# Editing a nanobody against a DUF4783 domain-containing protein

The target, a DUF4783 domain-containing protein from a Saprospiraceae bacterium: MKTLLLSFVVVTSLAVDQNMESIYQAMSSGQVDQLLAQMDDQIELHVLDHQTIYDKSLVRNHLQKFFQDHKPKSCQPIHKGANKSDETSFTIAKLTTEDGEYRVFFYFKQQGDKFLIQEMRIDQD

The starting nanobody, numbered sequentially along its chain: QVQLQESGGGLVQAGGSLRLSCAASGNISGSPPMGWYRQAPGKEREFVAAILSRGKILYADSVKGRFTISRDNAKNTVYLQMNSLKPEDTAVYYCASPMSPYWGQGTQVTVSS

Computed backbone of the complex, before any changes:
Amino acid sequence: MKTLLLSFVVVTSLAVDQNMESIYQAMSSGQVDQLLAQMDDQIELHVLDHQTIYDKSLVRNHLQKFFQDHKPKSCQPIHKGANKSDETSFTIAKLTTEDGEYRVFFYFKQQGDKFLIQEMRIDQD
Amino acid sequence: QVQLQESGGGLVQAGGSLRLSCAASGNISGSPPMGWYRQAPGKEREFVAAILSRGKILYADSVKGRFTISRDNAKNTVYLQMNSLKPEDTAVYYCASPMSPYWGQGTQVTVSS
């Protein structure tokens, strides 16, 4: 009996889940450099009602400010979707902070052997 | 406080078409990602289609080529045009956005053979 398709699917799903887990852990502890390390160079960042940032060199300060103003406690996924033919996926997570709850959107696209964040959006819950 | 309302479901014969609408109301910032999910009886909710902030579109493989997602930003409404419907498409269809983490009531789509 050959289960190569099942084995491939399981391995791929586990690797993506572990990558997303490290992102959620970074969000829950406000570890901006860990998030930056998983971002594509052409990242798009939207934080609340602020203007969208397209320049990765500006992302650090904007995320640091957000986490300073909204100290995180936890980050848990709510929704996800994937397009296997384009090797893209997204997730929406609930970010709980000391002053409230926020929804965080991540869009991933495969770059070589890993998925990198191409878009991140934080909205007030 | 963004509210999402699905509409446009119904009963249709296989091969037919339906168009679903997801209207967003409340304080909306930018052009947020919006998408469609569905849940058939006894199954888990599954992804169907999404339209992202820059207009990138994602489809589940099972609907690609038959379903088309589009957005009218002036109305804050996302549409799902469903063509060549199959009995396997029977489900309650829900829309979702990062601006609204709660599931709505959904809209029932029933495709008869």

All structures and outcomes here are computed predictions, and none was confirmed by experiment.

## L58E

The starting design served as the incumbent, the running best on which each candidate was built and against which it was judged. Its CDR2 residue L58 rested against target F90 and Y107. With glutamate there, the candidate ranked lower and could not be placed reliably on the target. Those aromatic rings probably offer little compensation for pulling a carboxylate out of water.

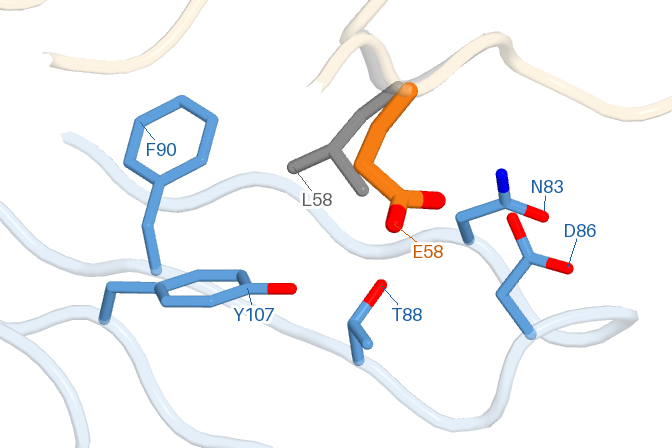
L58E laid onto the earlier pose near target F90 and Y107, with the old side chain gray, the new one orange and target residues blue. In every panel, a dashed line is a polar contact in that particular model; the discussion ignores those that don't recur across predictions.

## L58R

Arginine took the place of the same leucine beside target F90 and Y107. Predicted binding was far weaker, and the pose was uncertain. Since both charges had fared poorly, the site appeared to prefer a nonpolar side chain.

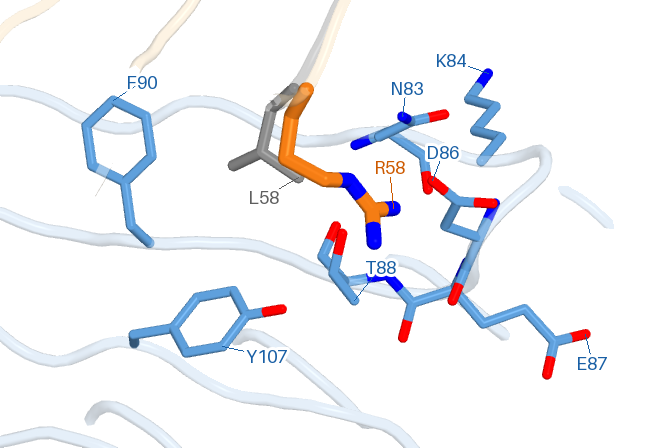
L58R laid onto the earlier pose, with target D86, F90 and Y107.

## S29A and Y59F

In CDR1, S29 hydrogen-bonded to target H46 and made a backbone hydrogen bond to target R121. In CDR2, Y59 only grazed target A82 and N83. Changing them to alanine and phenylalanine was predicted to impair binding, and no dependable pose emerged. Each edit removed a hydroxyl. The serine's had a known partner, making it the likelier loss, but the pair cannot settle that.

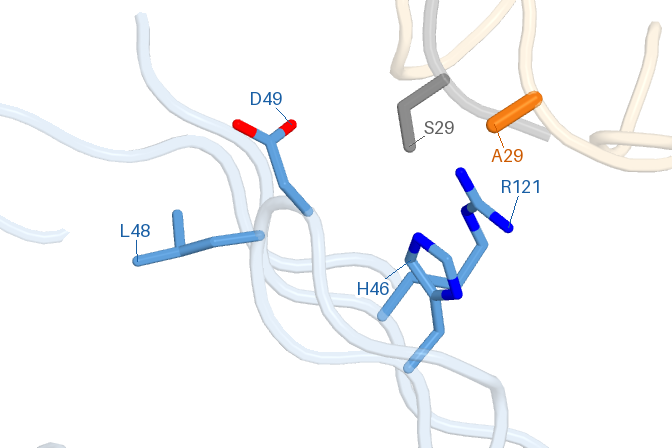
S29A beside target H46 and R121.

## S29Y

Tyrosine replaced the serine bonded to target H46 and R121. This candidate ranked worse, with its placement unresolved. Tyrosine keeps a hydroxyl but holds it much farther from the backbone, so it probably could not reproduce serine's short reach.

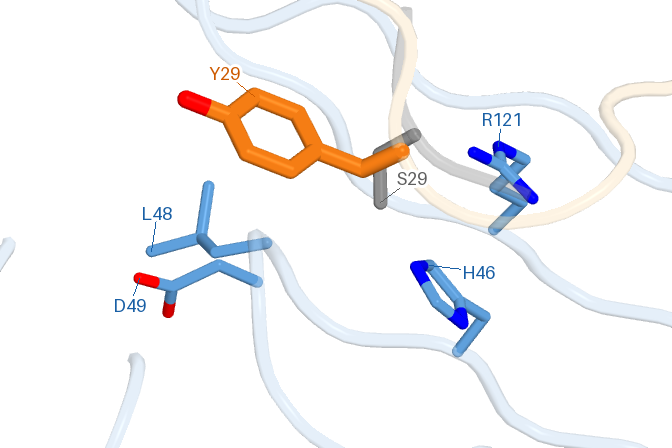
S29Y with target H46, L48 and R121.

## Y102R

Y102, in CDR3, had no consistent contact with the target. Arginine there was predicted to weaken binding and left the pose in doubt. The contacts do not explain this, although the tyrosine may have supported the loop's shape.

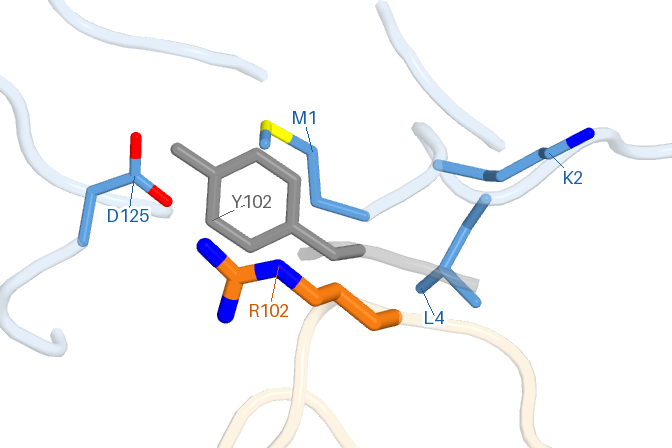
Y102R with target M1, K2, L4 and D125.

## L58Y and P101Y

Tyrosines replaced both L58, against target F90 and Y107, and the CDR3 residue P101, against target R103. The candidate ranked far lower and had no trustworthy pose. A large ring might crowd either site, and losing proline might loosen CDR3, but these effects were not separated.

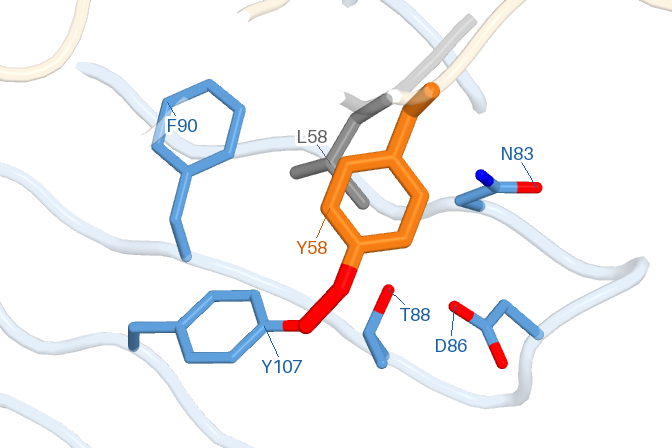
L58Y beside target T88, F90 and Y107.

## I28L and R54K

I28 in CDR1, which lacked a steady target contact, became leucine. R54 in CDR2, which lay against target E44 and formed a salt bridge with it, became lysine. The candidate was predicted to bind more weakly, in no well-defined position. Lysine retains the charge but lacks arginine's broad hydrogen-bonding head, which may have mattered, as may the change at 28.

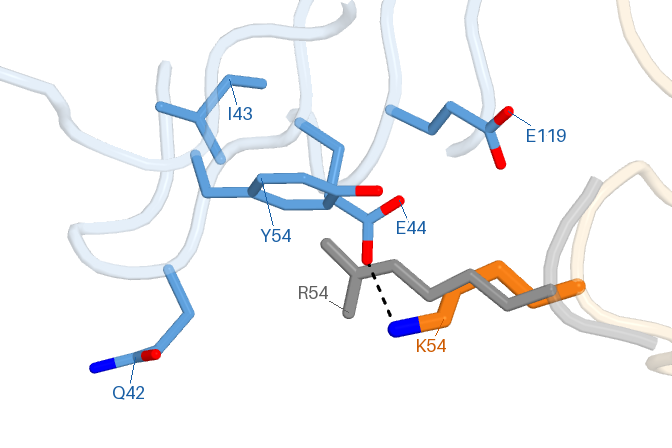
R54K near target E44 and E119.

## M99I

M99 in CDR3 made a backbone hydrogen bond to target R103. With isoleucine in its place, the ranking was essentially unchanged, and the incumbent stayed. I99 touched target D123, while the bond to R103 was no longer seen. The exchange of contacts seems to have been roughly even.

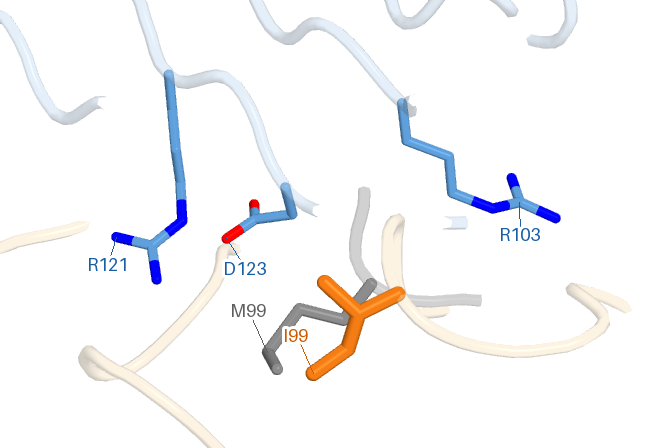
M99I with target R103, R121 and D123.

## S29D

Aspartate was tried in place of the serine that bonded to target H46 and R121. Predicted binding was weaker, and the model found no convincing arrangement. An acid might look suitable near histidine and arginine, but it cannot donate a hydrogen bond as serine does, and target D49 was also nearby.

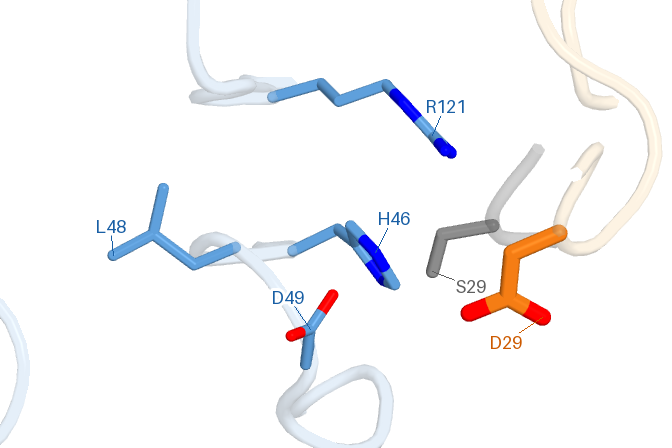
S29D near target H46, D49 and R121.

## S29E and Y59R

This candidate put glutamate at S29, the partner of target H46 and R121, and arginine at Y59, which brushed target A82 and N83. It ranked worse and gave no reliable pose. Either edit could be responsible, though the result fit the earlier hints that serine's small size and hydroxyl both mattered in the starting pose.

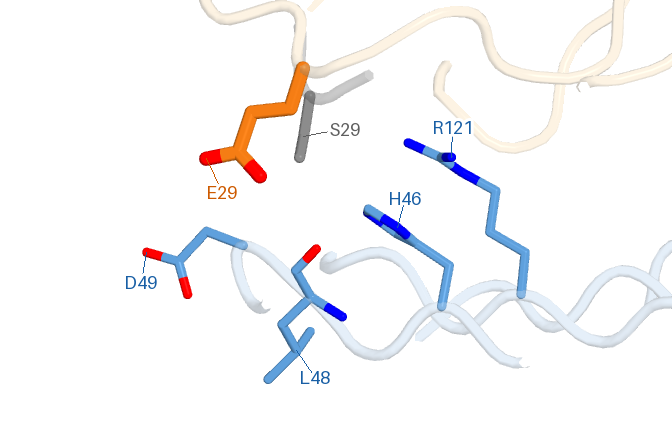
S29E laid onto the earlier pose, with target H46, D49 and R121.

## K56R

K56 in CDR2 formed a salt bridge with target D86 and leaned on target Y107. Arginine there was predicted to impair binding, leaving the placement unclear. The charge was conserved, so the bulkier end group may have fitted less well between these partners.

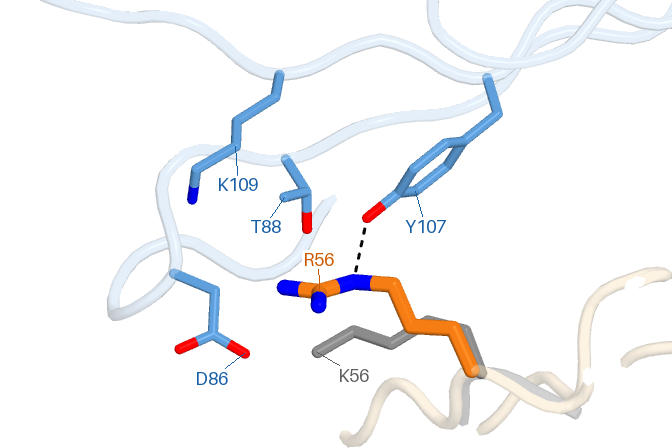
K56R beside target D86 and Y107.

## S53R

S53 in CDR2 hydrogen-bonded to target E119. The candidate with arginine there ranked higher and became the incumbent.

R53 formed a salt bridge with target D123 and lay against target R121, despite their like charges. Arginines can stack their flat ends, especially with an acid nearby. The pose also shifted. Binder K56 gained a salt bridge with target E119, L52 reached target F90, and L58 reached target S89. Meanwhile, binder P33 left target F105, L58 left target Y107, and R54 no longer nestled against target E44. The gain may therefore reflect the new seating as much as the arginine's own contacts.

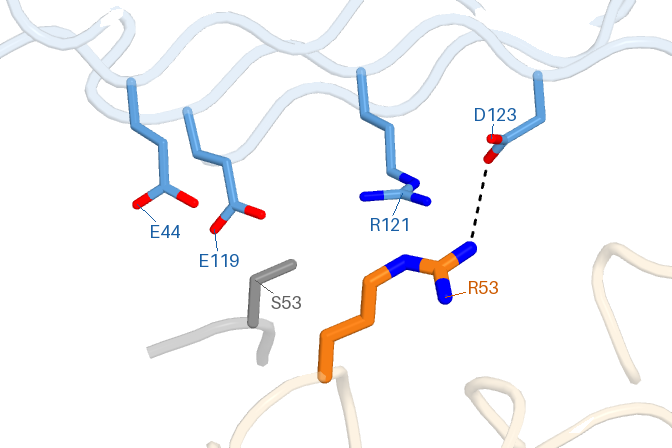
S53R with target E44, E119, R121 and D123.

## Y59W

In the shifted pose, Y59 made a backbone hydrogen bond to target N83. Tryptophan at this position ranked far worse, and the pose became uncertain. A backbone bond does not itself require tyrosine, so the contacts leave this unexplained, though the larger ring may have disturbed the local structure.

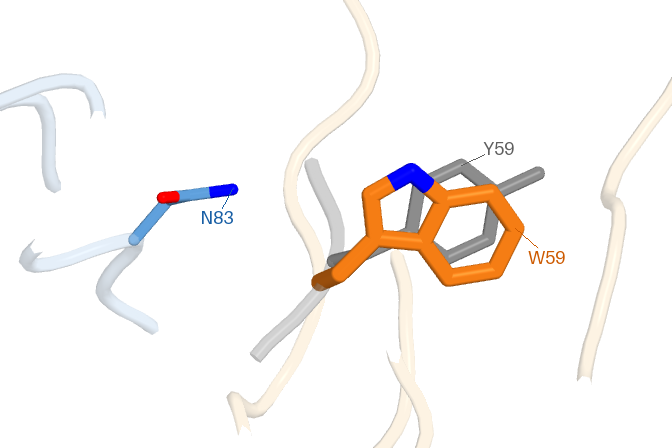
Y59W beside target N83.

## R53Q and K56F

Glutamine replaced R53, which met target R121 and D123, and phenylalanine replaced K56, which lay along target Y107 and paired with target E119. Predicted binding was much weaker, without a credible pose. Together the edits removed positive charges facing acidic target residues, a plausible cause that cannot be pinned on either alone.

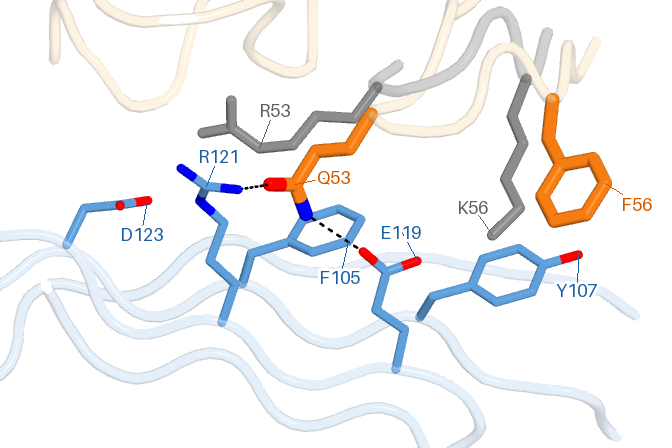
R53Q and K56F with target Y107, E119, R121 and D123.

## P101D

P101 now made only glancing contact with target R103. Aspartate there was predicted to improve binding greatly, and this candidate became the incumbent, carrying S53R with it.

D101 settled against target R103, formed a salt bridge with it and hydrogen-bonded to target H79. A short acid probably suited this spot because a positive charge and a hydrogen-bond partner were both within reach. Binder P33 also gained contact with target F90, I92 and F105. The improvement came even though binder R53 lost its bridge to target D123 and L58 lost touch with target T88.

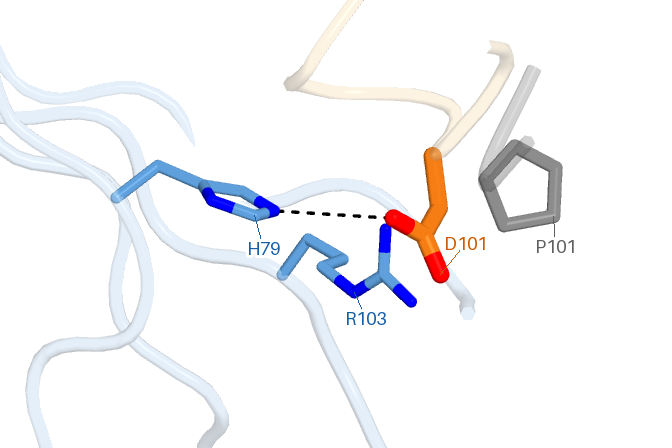
P101D with target H79 and R103, the old binder laid onto the new pose.

## L52F and Y59L

L52 in CDR2, seated against target F90, F105 and Y107, became phenylalanine. Y59, with its backbone bond to target N83, became leucine. The candidate ranked lower.

Both new residues kept those contacts, but their neighbors did not keep theirs. Binder R54 and K56 lost their salt bridges to target E44 and E119, respectively, and L58 parted from target S89. One or both edits probably nudged CDR2 out of position.

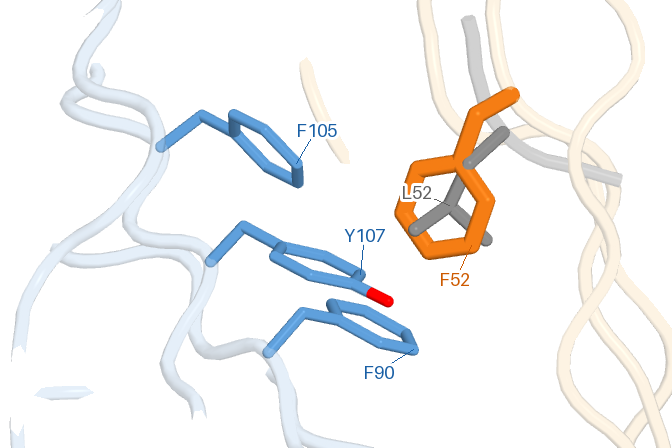
L52F among target F90, F105 and Y107.

## S100D

S100 in CDR3, which just brushed target R103, was changed to aspartate. The candidate was predicted to bind more weakly.

D100 remained at the edge of target R103 and formed no salt bridge. Binder R53 regained target D123 and L58 regained target T88, but P33 lost target F90 and I92, and L58 lost target N83. With binder D101 already serving the target arginine, an adjacent acid may have added repulsion without finding a partner.

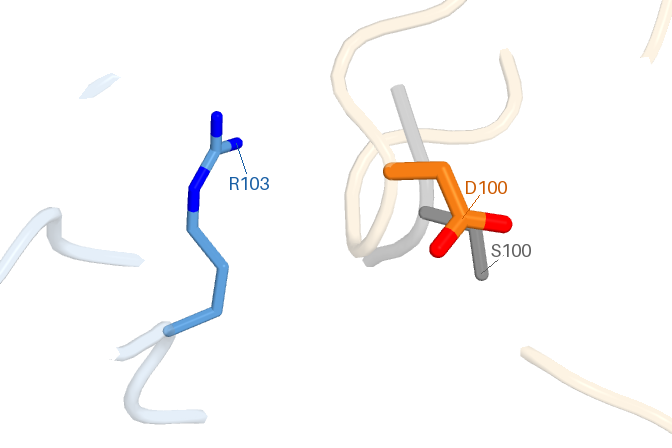
S100D near target R103.

## L58I and P98A

Isoleucine replaced L58, which by now touched target A82, N83, S89 and F90. Alanine replaced P98 in CDR3, which rested on target H79 and I92. Predicted binding was stronger, and both edits joined S53R and P101D in the new incumbent.

I58 kept the leucine's partners and added target Y107. A98 held on to target I92 and made a backbone hydrogen bond to target R103, while binder A96 took up contact with target H79. Binder R53 and R54 gained salt bridges to target D123 and E119, respectively. In exchange, binder P33 lost target F90 and I92, and M99 lost target I92. Isoleucine offers a different shape without adding charge or bulk, and alanine frees the backbone from proline's ring. Either could have helped, since neither was tested alone.

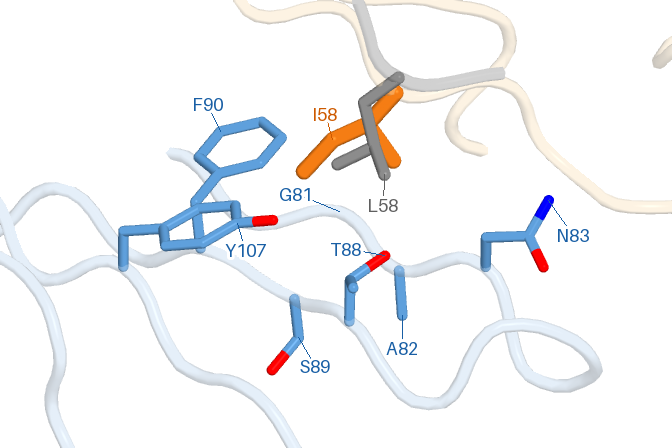
L58I with target A82, N83, S89, F90 and Y107.

## R54N and S100G

R54, bridging to target E44 and E119, became asparagine. S100, which now made a backbone hydrogen bond to target H79, became glycine. This candidate ranked far lower.

N54 scarcely reached target E119, and G100 only skimmed target H79, R103 and D125. Binder D101 gained contact with target I78, but P33, A96 and M99 lost target F105, H79 and R103, respectively. Lost charge pairing in CDR2 and a floppier CDR3 are both plausible causes.

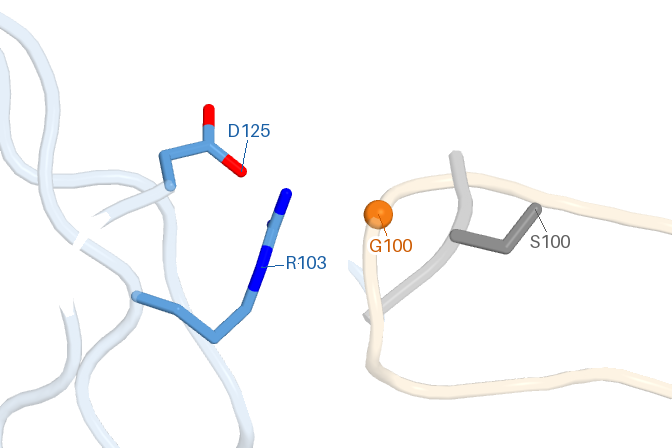
S100G with target R103 and D125.

## The final design and what the target favors

The best design overall carried S53R, L58I, P98A and P101D. It ranked far higher than the start, and its interface was predicted with confidence.

Its sequence: QVQLQESGGGLVQAGGSLRLSCAASGNISGSPPMGWYRQAPGKEREFVAAILRRGKIIYADSVKGRFTISRDNAKNTVYLQMNSLKPEDTAVYYCASAMSDYWGQGTQVTVSS

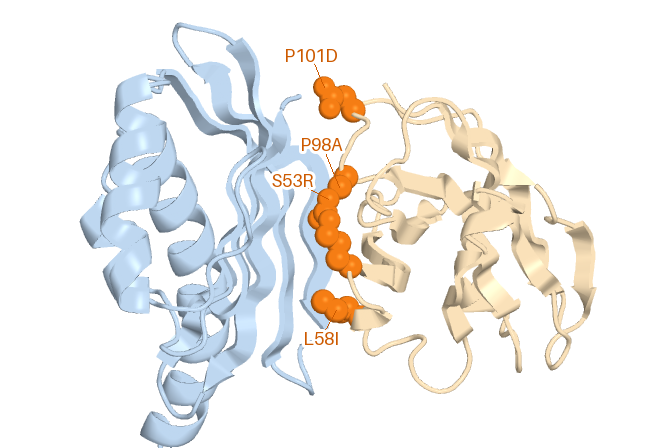
The whole final complex, with the target pale blue, the binder pale orange and the side chains that differ from the start as orange spheres.

The predictions favor nonpolar side chains over the target's aromatic patch of F90, F105 and Y107, covered by binder P33, F47, A50, L52 and I58. Position 58 did best with a medium-sized aliphatic residue.

Beside that patch, they favor long, positive side chains in CDR2. Binder R53 paired with target D123, R54 with target E44 and E119, and K56 with target E119. In CDR3 they favor the opposite charge: aspartate at 101, the largest single step, ended up bridging target K94 and R103. Small residues at 96, 97, 98 and 100 lay close to target H79, I92 and R103, often bonding through the backbone. The binder's framework contributed too, with Y37 at target K80, D61 at K84 and S85, K64 at D86 and W103 at H79.

The predictions argue against charge at binder position 58, arginine at 56 or 102, an extra acid at 100, and stripping positive charge from CDR2. Every candidate that altered Y59 or S29 also ranked lower, although several carried a second edit and S29 was tested only in the starting pose. Overall, they favor keeping the nonpolar center snug and placing each charge where it can reach a partner.